The target, a disease resistance family protein from Malvaceae (possibly a single domain of it): MRGPNIVVSTLCNKCLKLGLRAFNGKKMVCSAECFPKLDSLTLLGLFYLEEWKVDEGAMPTLRHLEIENCRKLKMLPDGLRFITTLRYLKIERMPMAFQDKLVEGGEDFYKVQHVPSIILPTVYLSYDP

The starting design, a 72-residue minibinder: MDIYDKQLKTFEEKVKEAKLNEDQTAELHFIFAALVVIYEKQGKEEELLKIFKSMNAKEIKKMFIEMMRNLN

Predicted starting complex, target first:
């Protein structure tokens, strides 16, 4: 049923976790109409994902966002600045260039400066830039 | 051909038939991923395939939006 490179994908109790089996596109778009009650979104190992667009009003109750091992994702979507409910953003196994945009002074900082908790890997972790 | 491959093939045919722009297509692929997750959790993979066979892309999106509004 599952192949050797498939990452678990689940939706339970307003939490959605997407792995490569479920989503293998280059572009992801979240419109204002979808996911009005989603609390948690995890993007895990979406190896082909390059561009993510979030429309204003999308995911209006989102509290947790985790992005791990999406090696081709270039930047966070501009629309995250409108998700004022977001409490936690966790980034793991992403290129250094992606992470550098999220620190103060980086190009993507304004998109997430409202988020109280942003978790980035420590300098002791090995990762591919 | 496993059930996921049948679901994907059928869904992509419906997306092509709808002649959508890039953003609308990308949104539908996100909707597809979410629907696969939902129906797999319930053990209803064949029901999703039947839905994809019987509905066009607009109807699939409408069903998804109503489903997401009614999350418990």
């Amino acid at each position: 049923m599952r192949g050797p490179n498939i990452v678990v994908s689940t939706l339970c109790n307003k939490c959605l976790k997407l792995g490569l089996r479920a989503f293998n596109g280059k572009k992801m778009v979240c419109s204002a109409e979808c996911f009005p009650k989603l609390d948690s979104l995890t993007l895990l190992g979406l190896f082909y994902l390059e561009e993510w667009k979030v429309d204003e009003g999308a995911m209006p109750t989102l509290r947790h966002l985790e992005i791990e091992n999406c090696r081709k994702l270039k930047m966070l979507p501009d629309g995250l600045r409108f998700i004022t409910t977001l409490r936690y953003l966790k980034i793991e196994r992403m290129p250094m260039a992606f992470q550098d945009k999220l620190v103060e002074g980086g190009e993507d900082f304004y998109k997430v400066q409202h988020v109280p908790s942003i978790i980035l890997p420590t300098v002791y972790l090995s990762y591919d830039p | 051909m496993d059930i996921y491959d049948k679901q994907l093939k059928t869904f992509e045919e419906k997306v092509k038939e709808a002649k959508l722009n890039e953003d609308q297509t990308a949104e539908l692929h996100f909707i597809f991923a979410a629907l696969v997750v939902i129906y797999e959790k319930q053990g209803k993979e064949e029901e999703l395939l039947k839905i994809f066979k019987s509905m066009n892309a607009k109807e699939i999106k409408k069903m998804f939006i109503e489903m997401m509004r009614n999350l418990n």

The site spanned strands and loops of the target, with a hydrophobic patch around L16, L18, M28, C30 and F35 and charged residues such as R21, K27, E33 and K53 nearby. The binder laid helix 2 across the patch, helix 4 met the target's loop from E33 to K37, and the binder's N-terminal end reached target R21. All structures and binding outcomes here are predictions, with no experimental measurements behind them.

Each variant was built on the current lead, the best design up to that point.

## Variant 1: I65A

Here I65A lowered predicted binding. On binder helix 4, I65 had rested against target E33, whereas alanine made no steady contact. The salt bridge from binder K61 to that glutamate also disappeared, so the larger side chain may have helped seat the helix. The starting design remained the lead.

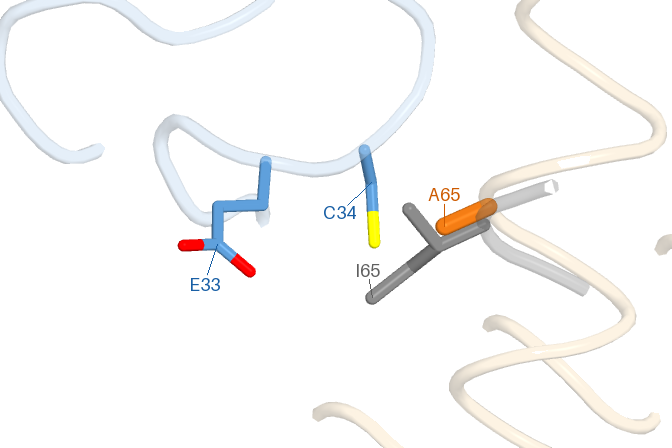
I65A near target E33 and C34, with the old side chain in gray, the new one in orange and target residues in blue. Here and below, any dashes link polar atoms that lie close in one sampled model; some don't hold up in repeat predictions, and the text doesn't count them.

## Variant 2: V37L

With V37L, the binder was predicted to bind about as strongly as the current lead. On helix 2, valine had touched target S9, T10, L11 and L16, while leucine kept only S9. The contacts do not explain why this cost so little. The edit was not kept.

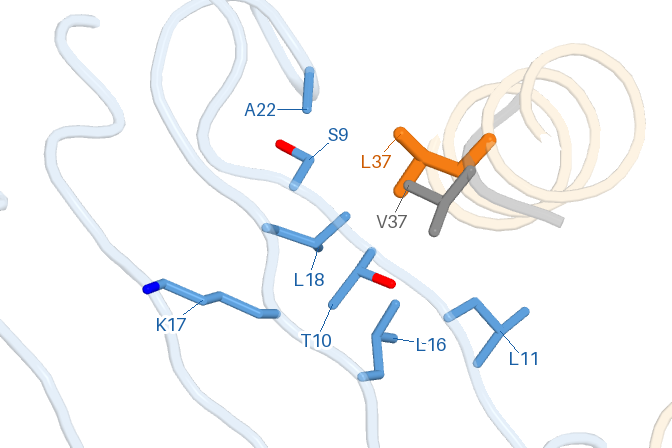
V37L among target S9, T10, L11 and L16.

## Variant 3: L8R

For L8R, computed affinity improved over the current lead. Leucine on helix 1 had made no steady target contact, but arginine hydrogen-bonded to target N24 and the backbone of A22. A long hydrogen-bond donor appeared to suit this loop's polar groups. L8R was carried forward.

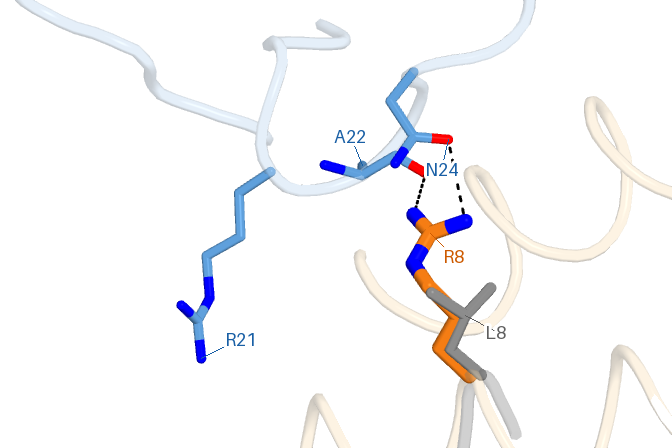
L8R beside target R21, A22 and N24.

## Variant 4: D23A+N72Y

Carrying D23A+N72Y, the design was expected to be a weaker binder than the current lead. On helix 2, alanine gave up the aspartate's salt bridges to target K27 and K53. At the binder's C-terminus, tyrosine lay against target K14 and made a backbone hydrogen bond with K37. The lost charge pairing plausibly outweighed those gains, though neither edit was tested alone. Both were dropped.

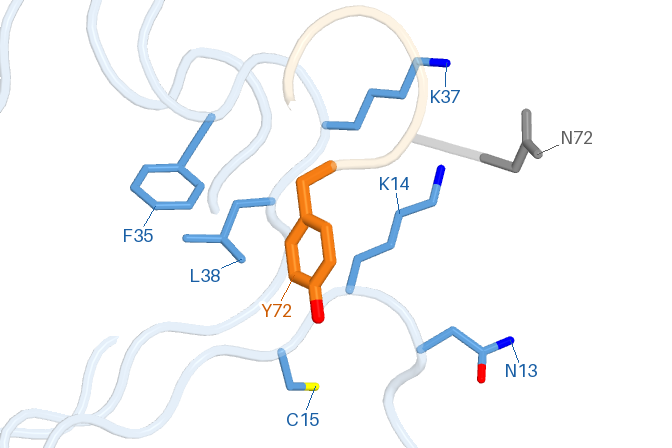
N72Y near target K14 and K37, with the old binder laid onto the new pose.

## Variant 5: E27D+V37A

The prediction for E27D+V37A was much weaker binding than the current lead's. On helix 2, aspartate preserved the glutamate's contact with target V29 and hydrogen bond to S31, while position 37 traded target L16 for T10. Both side chains became shorter, but these modest contact changes do not explain so large a drop. The lead stood.

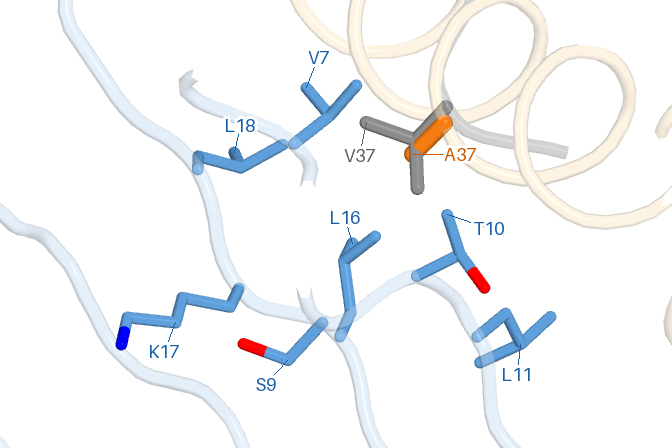
V37A with target T10, L16 and their neighbors.

## Variant 6: K41R

Following K41R, the target was predicted to be bound better than by the current lead. Lysine on helix 2 had only grazed target C12, whereas arginine leaned on T10 and hydrogen-bonded to the backbone of C15. The charge was unchanged, so arginine's reach and broad hydrogen-bonding tip likely mattered. K41R joined L8R in the lead.

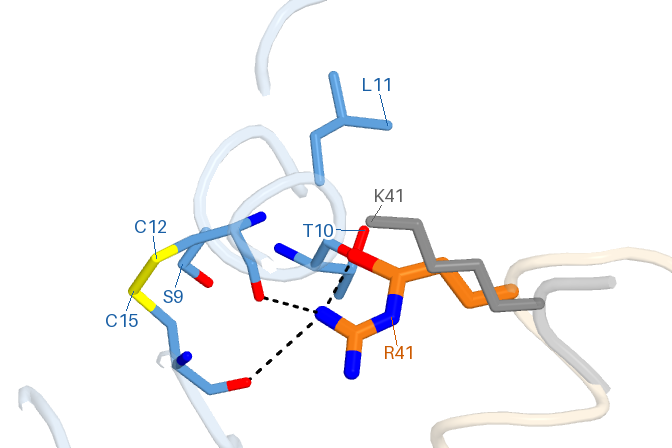
K41R near target T10, C12 and C15.

## Variant 7: I3E

Here I3E reduced modelled binding. Neither residue at this helix 1 position made steady target contact, so any effect was presumably indirect. Losses elsewhere included the hydrogen bond from binder R8 to the backbone of target R21 and the salt bridge from binder K61 to target E33. Isoleucine stayed.

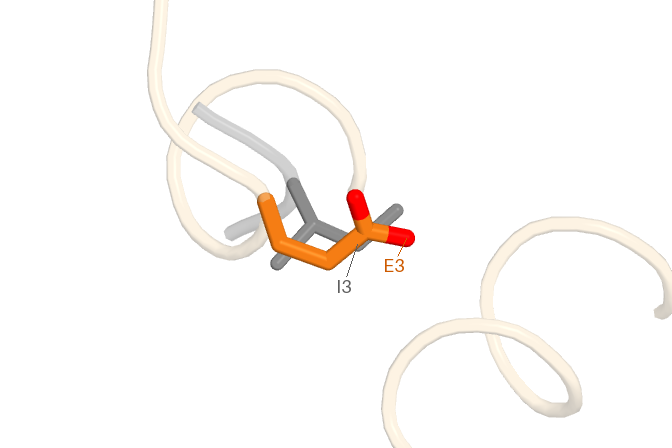
I3E, with no target residue close enough to be drawn.

## Variant 8: R41N

The R41N variant was computed to bind more weakly than the current lead. Asparagine only brushed target T10 and lost arginine's hydrogen bond to the backbone of target C15. Although it can donate hydrogen bonds, it was probably too short to span that gap. Arginine was retained.

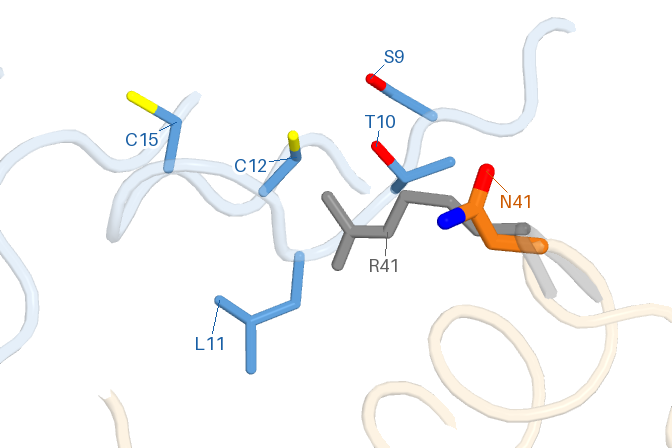
R41N beside target T10, C12 and C15.

## Variant 9: E22M

For E22M, predicted affinity declined from the current lead. Glutamate, early in helix 2, had lain alongside target K27 and formed a salt bridge with it. Neutral methionine found no steady partner, suggesting that the charge was useful here. The edit was discarded.

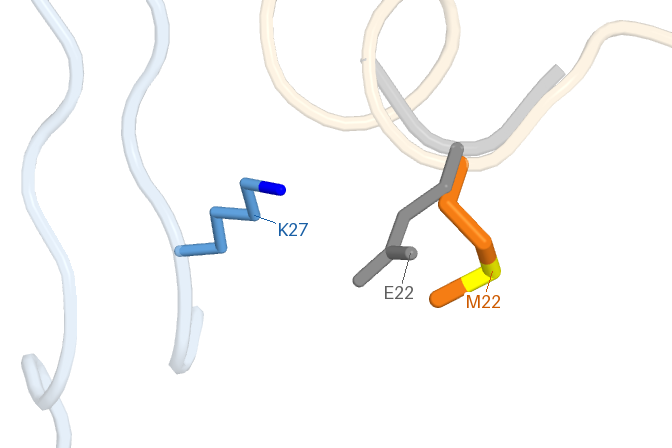
E22M near target K27.

## Variant 10: M68L

Carrying M68L, the design was modelled as a weaker binder than the current lead. Leucine on helix 4 still met target F35, but neighboring binder F64 lost its contacts with target C34 and F35. The branched side chain may have fitted this junction less easily than flexible methionine. The lead was unchanged.

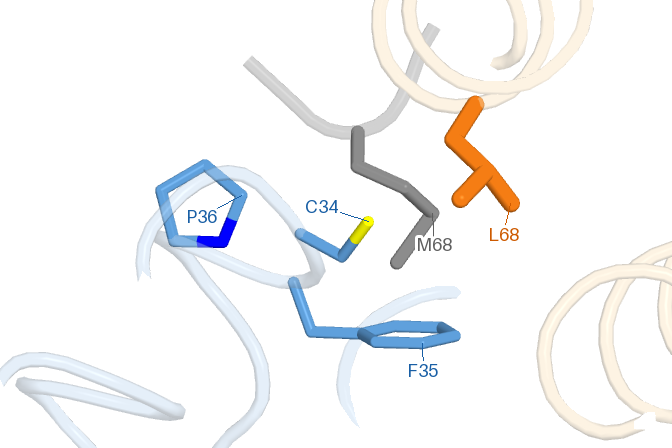
M68L beside target C34, F35 and P36.

## Variant 11: A33G+M68Q

The prediction for A33G+M68Q was stronger binding than the current lead's. On helix 2, alanine had nestled against target L18, A22 and F23, while glycine only skimmed L18 and A22. On helix 4, glutamine replaced methionine's packing against target F35 with glancing contacts from C34 to K37.

Elsewhere, binder N72 moved its backbone hydrogen bond from target N13 to K14. The thinner contacts do not explain the gain, and neither edit can take the credit alone. Both were carried forward.

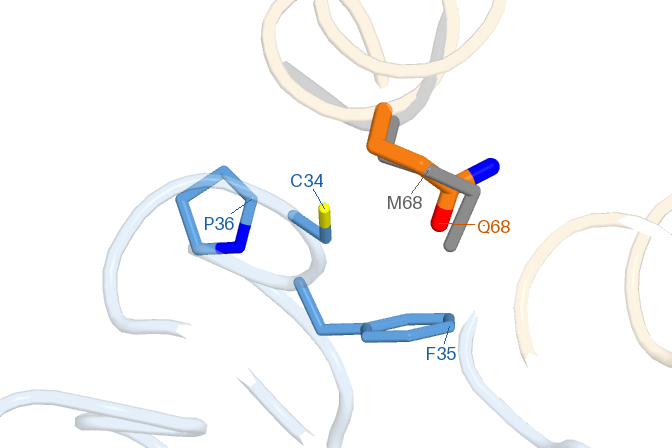
M68Q beside target C34, F35 and P36.

## Variant 12: R8E+A34S

Following R8E+A34S, the target was expected to be bound far less well than by the current lead. Glutamate lost arginine's hydrogen bonds to target N24 and the R21 backbone, and binder E40 lost its salt bridge to target R21. Serine on helix 2 kept alanine's contacts with target L16 and F35, but put a hydroxyl in hydrophobic surroundings. Either edit could have hurt, and neither was kept.

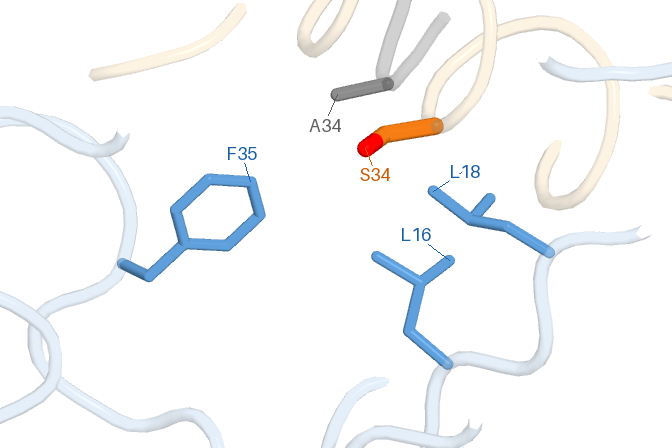
A34S among target L16, L18 and F35.

## Variant 13: R8Y+E27Q

Here R8Y+E27Q sharply lowered predicted binding, and the binder shifted on the target. Tyrosine lost the bond to the backbone of target R21, though it met F23 and hydrogen-bonded to N24. Glutamine stayed against target V29 but lost the C34 contact and the S31 hydrogen bond. Removing a negative charge near target E33 might have seemed helpful, but any benefit was outweighed. The lead held.

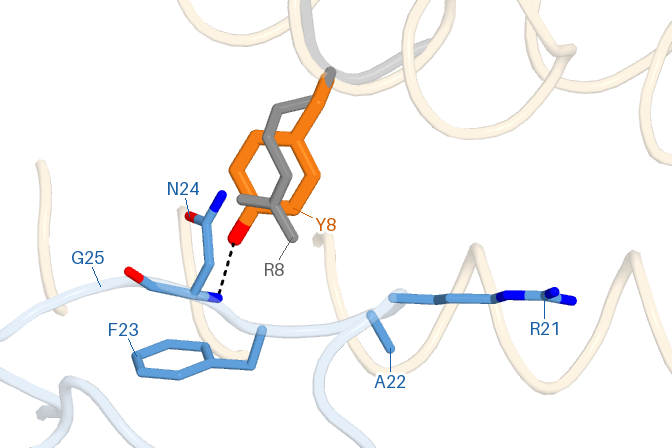
R8Y near target R21, F23 and N24, with the old binder laid onto the new pose.

## Variant 14: F64M+N70E

With F64M+N70E, both on helix 4, the binder was computed to bind far more weakly than the current lead. Phenylalanine had sat against target C34 and F35, whereas methionine made no lasting contact, and the pose moved. Position 70 touched the target only lightly before and after. Loss of the aromatic ring is the likelier cause, but it was not isolated. Both edits were dropped.

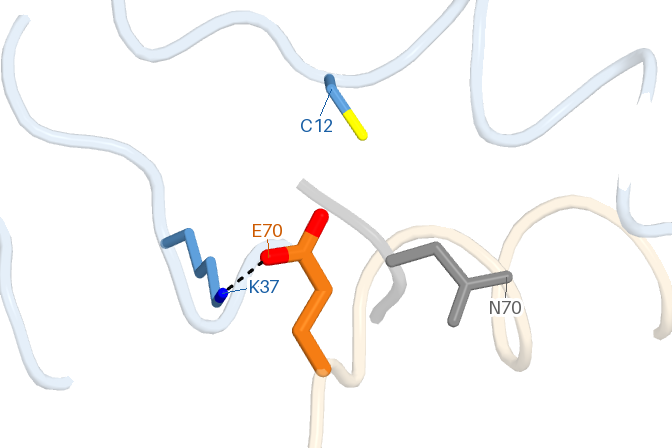
N70E near target C12 and K37, with the old binder laid onto the new pose.

## Variant 15: R8Y+I31M

For R8Y+I31M, modelled affinity fell far below that of the current lead. Tyrosine merely grazed target N24, giving up arginine's hydrogen bonds. On helix 2, methionine lost isoleucine's contact with target C34, and binder I65 also came away from that cysteine. Separate parts of the interface thus seemed to loosen together, and the pair was set aside.

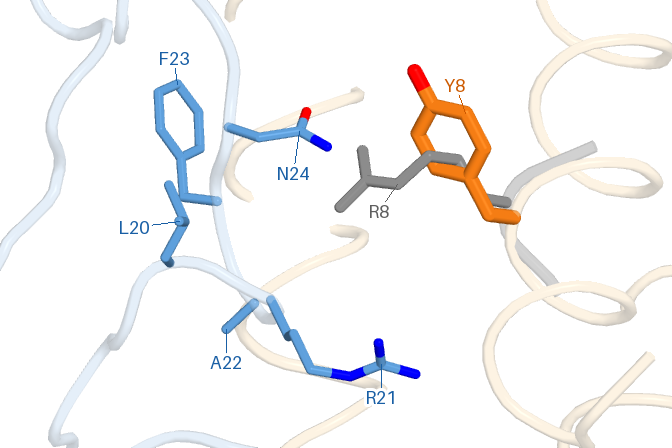
R8Y beside the target's L20 to N24 stretch.

## Variant 16: R8Y

Carrying R8Y alone, the design was predicted to be a weaker binder than the current lead. Tyrosine again failed to replace the hydrogen bonds to target N24 and the R21 backbone. The decline was smaller than when R8Y came with E27Q or I31M, suggesting that each of those added harm of its own. Arginine stayed.

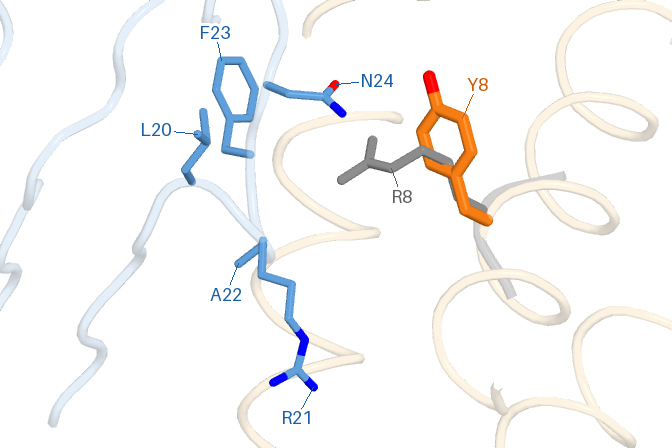
R8Y with target R21, A22, F23 and N24.

## Variant 17: E27T

The prediction for E27T was greatly weakened binding relative to the current lead. Glutamate had rested against target V29 and C34 and hydrogen-bonded to S31. Threonine scarcely reached V29 and S31, and the binder slid to a different pose. Together with the variants containing E27D and E27Q, this suggested that both glutamate's length and its carboxylate mattered. The edit was not adopted.

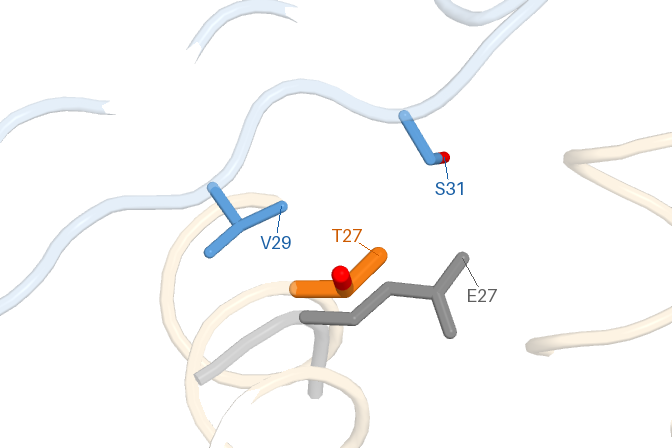
E27T near target V29 and S31, with the old binder laid onto the new pose.

## Variant 18: R41Q

Following R41Q, the target was predicted to be bound less well than by the current lead. In that lead, arginine hydrogen-bonded to the backbones of target C12 and C15, while glutamine made only faint contact with C12. Like lysine and asparagine, it apparently lacked arginine's combination of reach and donor geometry. Arginine was kept.

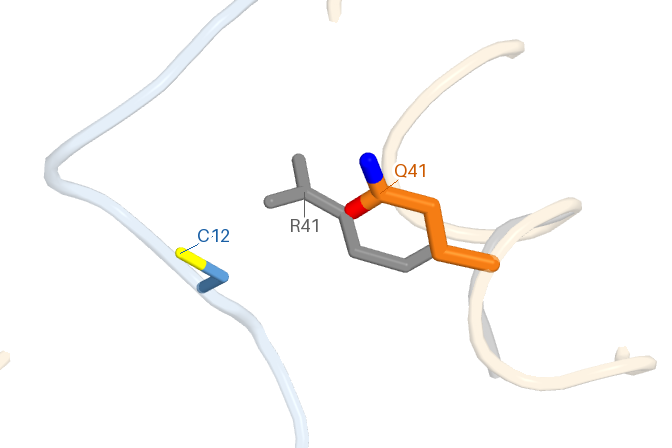
R41Q near target C12, with the old binder laid onto the new pose.

## The final design

The best design overall carried L8R+A33G+K41R+M68Q. It was predicted to bind far better than the starting design, with a confidently modelled interface.

Its sequence: MDIYDKQRKTFEEKVKEAKLNEDQTAELHFIFGALVVIYERQGKEEELLKIFKSMNAKEIKKMFIEMQRNLN

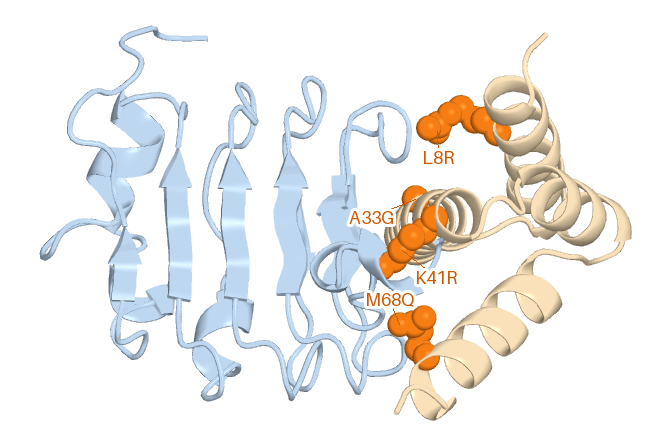
The whole final complex, with the target in pale blue, the binder in pale orange and side chains that differ from the start as orange spheres.

## What this target wants from a binder

The predictions favored a hydrophobic center, with binder I31, F64 and I65 gathered around target C34 and its neighbors. Binder F30 covered target L18, M28, C30, F35 and L41, although it was never varied, and binder A34 and V37 met target L16. More hydrophobic bulk was not always preferred: leucine at 37 made no clear difference, leucine at 68 fared worse, and glycine at 33 with glutamine at 68 was favored as a pair.

Around that center, the predictions favored arginine at binder positions 8 and 41, where it could hydrogen-bond to the target's backbone. They also favored acidic residues at 22 and 23 facing the target's lysines, and glutamate at 27 reaching target S31.

The changes to avoid, on these predictions, were replacing either arginine or E27, removing the charge at 22, trimming I65 to alanine and placing glutamate at 3. D23A, I31M, A34S, V37A and F64M also call for caution, though each was tried only alongside another edit.